A nanobody against an iron dependent repressor

A helix-borne tyrosine, with an arginine and a leucine from another helix nearby, marks the site studied here on the iron dependent repressor from Eubacteriales. All structures and binding effects below are predicted by computer; none was measured in a laboratory.

Target, possibly one domain of the protein: MANRIALTAANIRYLLALKTLEKEGAGTRSVDIASSLGLSKPSVHNMMNTFTEMGLVSKNAYGAAFLTELGNETANRYVRYYDSVEGLLKGSFPGAGDVGSATCYLLAEMPEASLEALCRRTEAGKAE

Starting nanobody: QVQLVESGGGLVQPGGSLRLSCAASGINIYHALAGWYRQAPGKQRELVARSRIYGPTTYADSVKGRFTISRDNDKSTVYLQMNSLKPEDTAVYYCNIRYISRSSGSSAESWGQGTQVTVSS

Numbering is sequential along each chain, not by an antibody scheme. Substitutions are always in the nanobody, and target residues are labelled as such. Each variant is built from and compared with the reference, the best design so far.

1. Q: In CDR2, R52 hydrogen-bonds to target A17 and T20, P56 lies against target L37 and G38, and T58 has no steady contact. S107 in CDR3 meets target T20 and E22. How does R52H/P56Y/T58H/S107D fare? A: It ranks far lower, and the starting design remains the reference. No reliable pose emerges, so contacts cannot identify the cause.

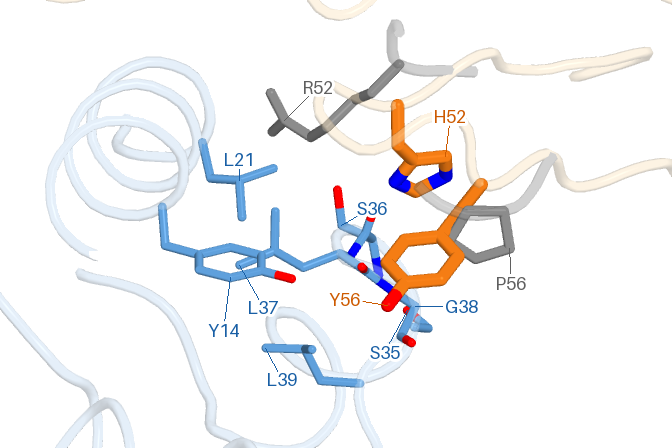
R52H and P56Y near target S36, L37 and G38, with old side chains gray, new ones orange and target residues blue. Here and below, any dashes link polar atoms that lie close in one sampled model; a bond that most other predictions lack is treated as absent in the text.

2. Q: H31 in CDR1 rests on target L16 and Y82, while the backbone of G105 in CDR3 bonds to target K19 and N76. What does H31F/G105L do? A: It gives a better predicted binder and becomes the reference. F31 keeps both neighbours, adds target R13 and C104, and makes a backbone hydrogen bond to target T20. L105 keeps the K19 bond and leans on N76. Extra nonpolar packing probably helps, though either substitution could be responsible.

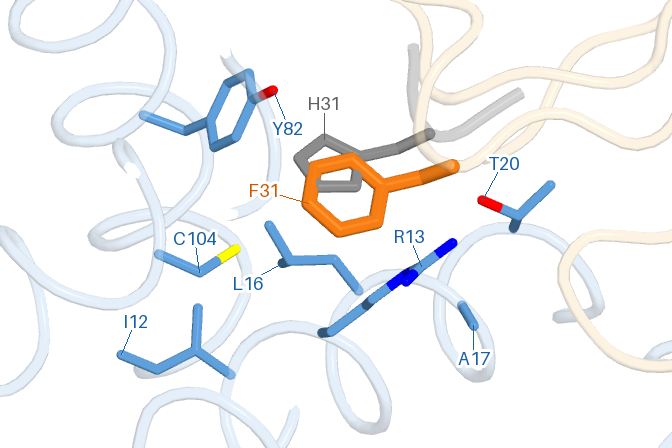
H31F among target R13, L16, Y82 and C104.

3. Q: Y30 in CDR1 contacts target R13, Y82, G100 and S101, and R102 in CDR3 forms a salt bridge with target D83. F31 and L105 sit as just described. What follows from Y30G/F31L/R102E/L105I? A: A much poorer predicted binder, without a dependable pose. Removing two rings from the Y82 patch may be costly, as may placing a negative charge beside D83.

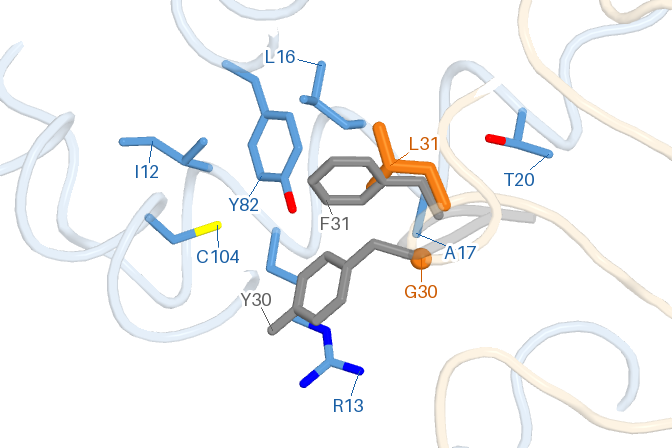
F31L and Y30G near target R13, L16 and Y82.

4. Q: G55 in CDR2 shares a backbone hydrogen bond with target G38. R98 in CDR3 bonds to the backbone of target T20 and E22 and lies along target K23. Where does G55I/R98S rank? A: Far lower, and its placement is uncertain. Serine probably cannot reach the carbonyls that arginine bonds to at this helix end, and isoleucine may strain the CDR2 turn.

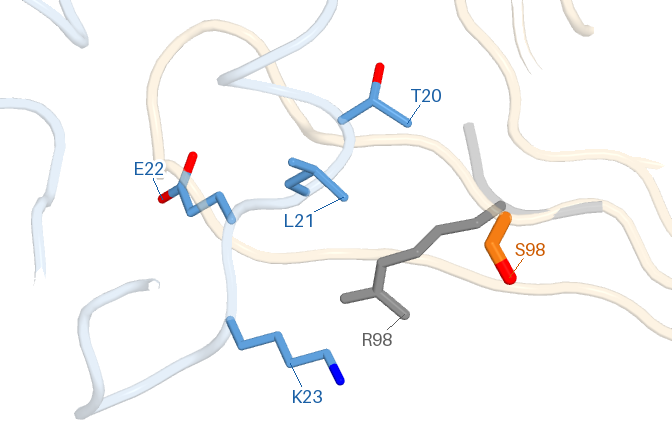
R98S beside target T20, E22 and K23.

5. Q: Y54 in CDR2 nestles among target R13, Y14 and L37 to L39, and I100 in CDR3 against target L16, K19, T20 and V79. R98 and L105 flank that patch. How does Y54A/R98D/I100Y/L105Q compare? A: It ranks far below the reference, with no trustworthy pose. Four contacting residues change at once, so lost packing, crowding and lost arginine bonds are all possible causes.

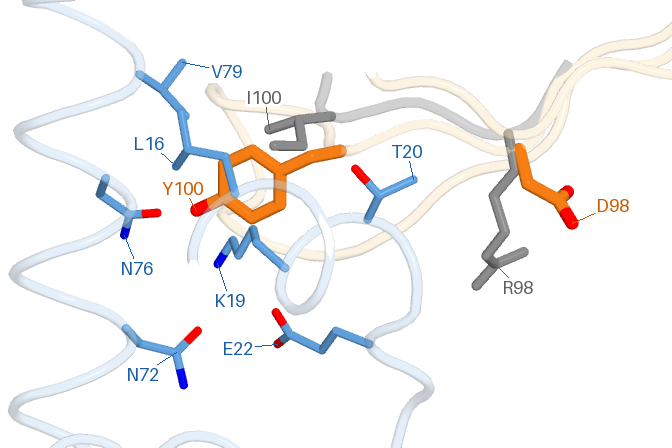
I100Y and R98D near target L16, K19, T20 and E22.

6. Q: Y54 also bonds through its backbone to target L37. What happens with Y54F alone? A: The variant ranks higher and is the new reference. F54 retains that bond and most of the packing, giving up target G38 for target A17. The hydroxyl had no evident partner, so this pocket likely prefers a plain ring.

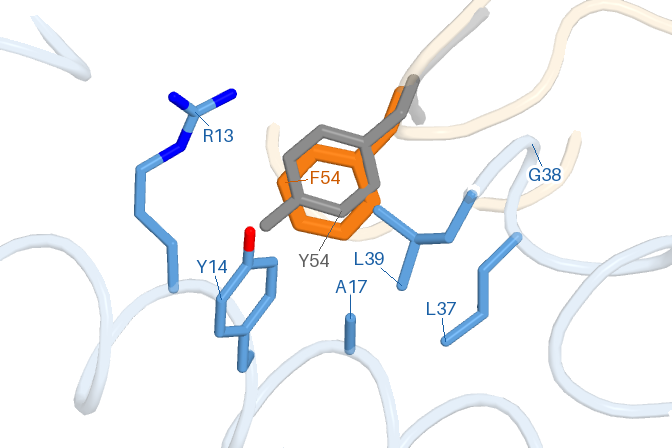
Y54F among target R13, Y14, A17 and L37.

7. Q: N28 in CDR1 hydrogen-bonds to target E86, and Y30 to the backbone of target S101. R98 holds target T20, and L105 meets target K19 and N76. What is the effect of N28L/Y30F/R98S/L105V? A: This is a far poorer predicted binder that finds no convincing pose. All three variants that replace R98 have dropped sharply, which suggests the arginine matters, though none isolates it.

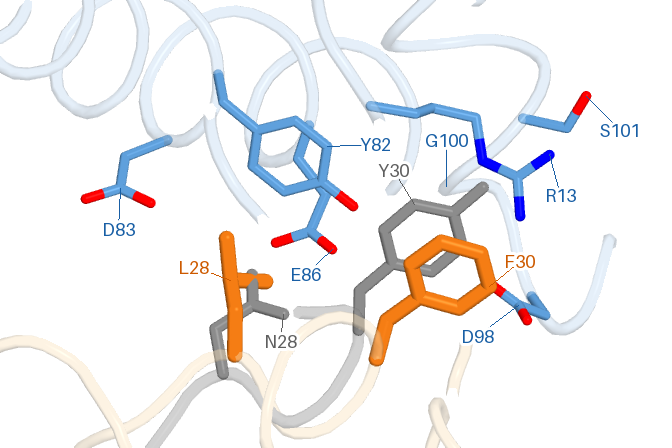
Y30F and N28L near target Y82, D83 and E86.

8. Q: Y30 lies on target Y82 and G100, and I100 covers target L16, K19, T20 and V79. How does Y30F/I100T do? A: It ranks much lower, and the pose is unresolved. The likelier culprit is threonine, which is smaller and more polar than isoleucine on a greasy patch, but the two substitutions are not separated.

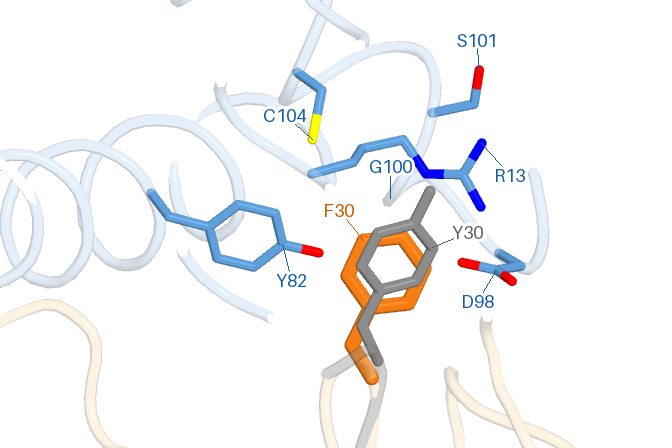
Y30F near target R13, Y82, G100 and S101.

9. Q: R52 now bonds to the backbone of target S35 and stretches over target S36 to G38. R102 touches target V79 and pairs with target D83. What comes of R52P/R102T? A: A better predicted binder, which takes over as the reference. P52 sits on G38 and T102 on D83, while nanobody I53 gains packing on target T20 and a backbone bond to S36. Proline may shape CDR2 favorably; the salt bridge appears dispensable.

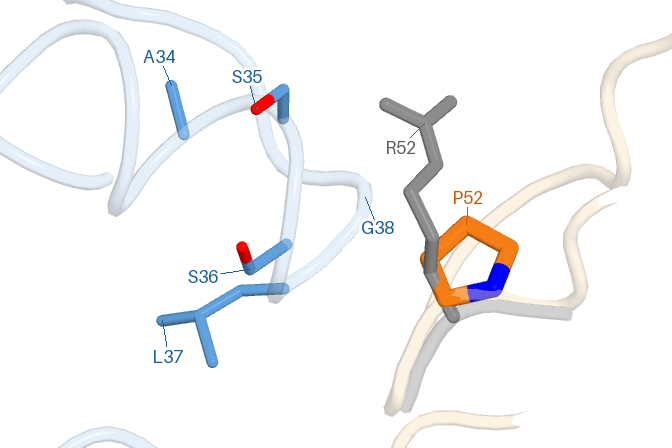
R52P beside target S36, L37 and G38.

10. Q: N28 touches target Y82, I29 has no steady partner, Y30 bonds to target R13, and S106 in CDR3 grazes target K19. Where does N28S/I29L/Y30F/S106R land? A: It ranks higher, and all four substitutions carry forward. S28 bonds to target E86, L29 stays clear, F30 packs on target R13, Y82, G100 and S101, and R106 forms a salt bridge with target E24. That charge pair may contribute. Y30F is tolerated here, strengthening the suspicion of I100T in variant 8.

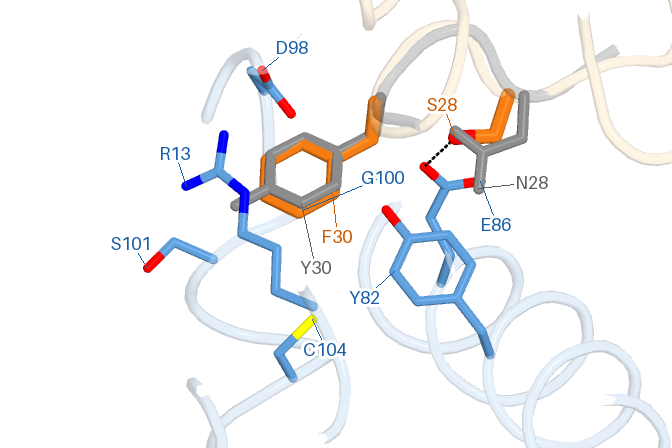
Y30F and N28S near target R13, Y82 and E86.

11. Q: L33 in CDR1 rests on target T20, and F54 fills the pocket of target R13, Y14, A17, L37 and L39. What does L33N/F54Q yield? A: A much poorer predicted binder. N33 only brushes target L21 and S36. Q54 hydrogen-bonds to Y14 and the backbone of target G38 but loses the other pocket contacts. Polar bonds seem a weak replacement for nonpolar packing here.

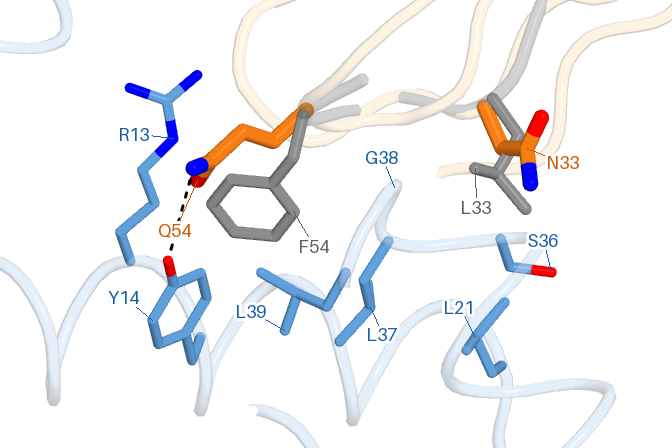
F54Q and L33N near target Y14, L21, S36 and L37.

12. Q: L33 and S107 both touch target T20, T102 meets target D83, and R106 pairs with target E24. How does L33R/T102I/R106F/S107H rank? A: Far lower, with no credible pose. Larger side chains may crowd T20, and phenylalanine cannot form the salt bridge, but both explanations are conjecture.

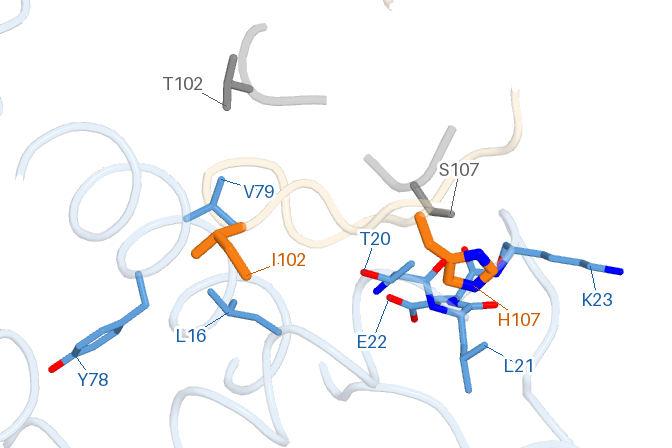
S107H and T102I near target T20, E22 and V79.

13. Q: T58 in CDR2 still has no consistent target contact. What does T58E change? A: The variant ranks about level, so the reference keeps T58. E58 just skims target S35, probably too peripheral to matter.

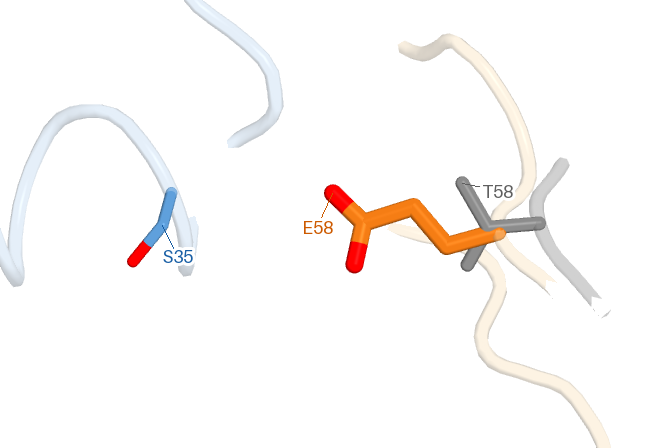
T58E beside target S35.

14. Q: S28 bonds to target E86, whereas A32 in CDR1 and S103 and S104 in CDR3 lack steady contacts. What results from S28L/A32S/S103R/S104T? A: It is a better predicted binder and replaces the reference. L28 packs on target V79, Y82 and D83, S32 scarcely reaches target T20, and R103 and T104 stay unengaged. Leucine's packing is the most visible explanation, though it is not tested alone.

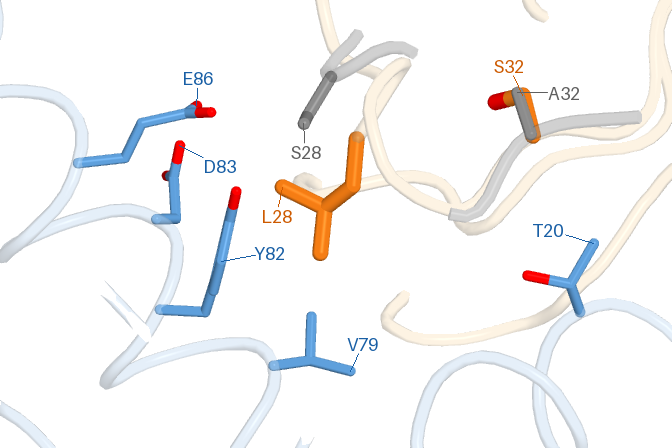
S28L and A32S near target T20, V79, Y82 and D83.

15. Q: F31 lies against target R13, L16 and Y82, and G55 sits lightly beside target L37 and G38. How does F31D/G55S fare? A: It ranks lower and is not kept. D31 gains hydrogen bonds to target A17 and T20 but loses R13 and Y82, while S55 touches G38. A carboxylate probably suits this largely nonpolar spot less well than a phenyl ring.

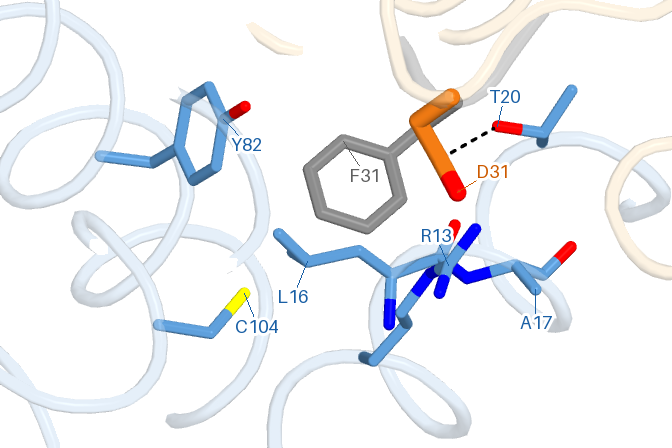
F31D among target R13, L16, A17, T20 and Y82.

The best design overall is variant 14, a far better predicted binder than the start, with a confidently modelled interface: QVQLVESGGGLVQPGGSLRLSCAASGILLFFSLAGWYRQAPGKQRELVARSPIFGPTTYADSVKGRFTISRDNDKSTVYLQMNSLKPEDTAVYYCNIRYISTRTLRSAESWGQGTQVTVSS

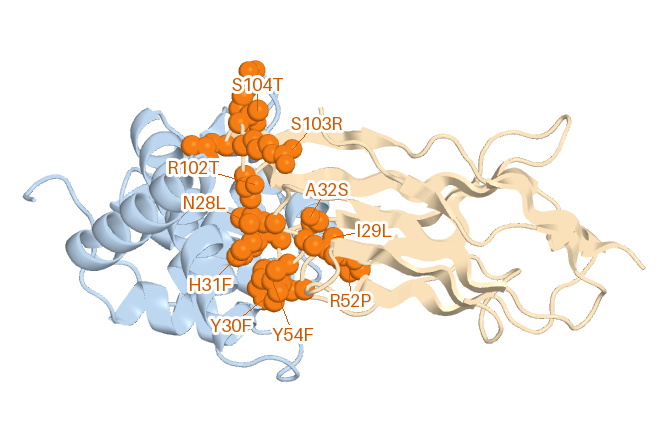
The final complex, with the target pale blue, the nanobody pale orange and side chains that differ from the start as orange spheres.

For this target, the predictions favor nonpolar side chains at the centre: L28, F30 and F31 around target Y82, I100 over target L16 and V79, and L105 by target N76. In CDR2 they favor F54 between target R13, Y14 and A17, supported by P52 and I53. At the edge, R98 bonds to the backbone of target T20 and E22, and R106 pairs with target E24. They argue against replacing R98, putting polar residues at nanobody positions 31, 33, 54 or 100, and adding bulk near target T20. Only Y54F is an isolated gain, so the other preferences are inferred from grouped substitutions.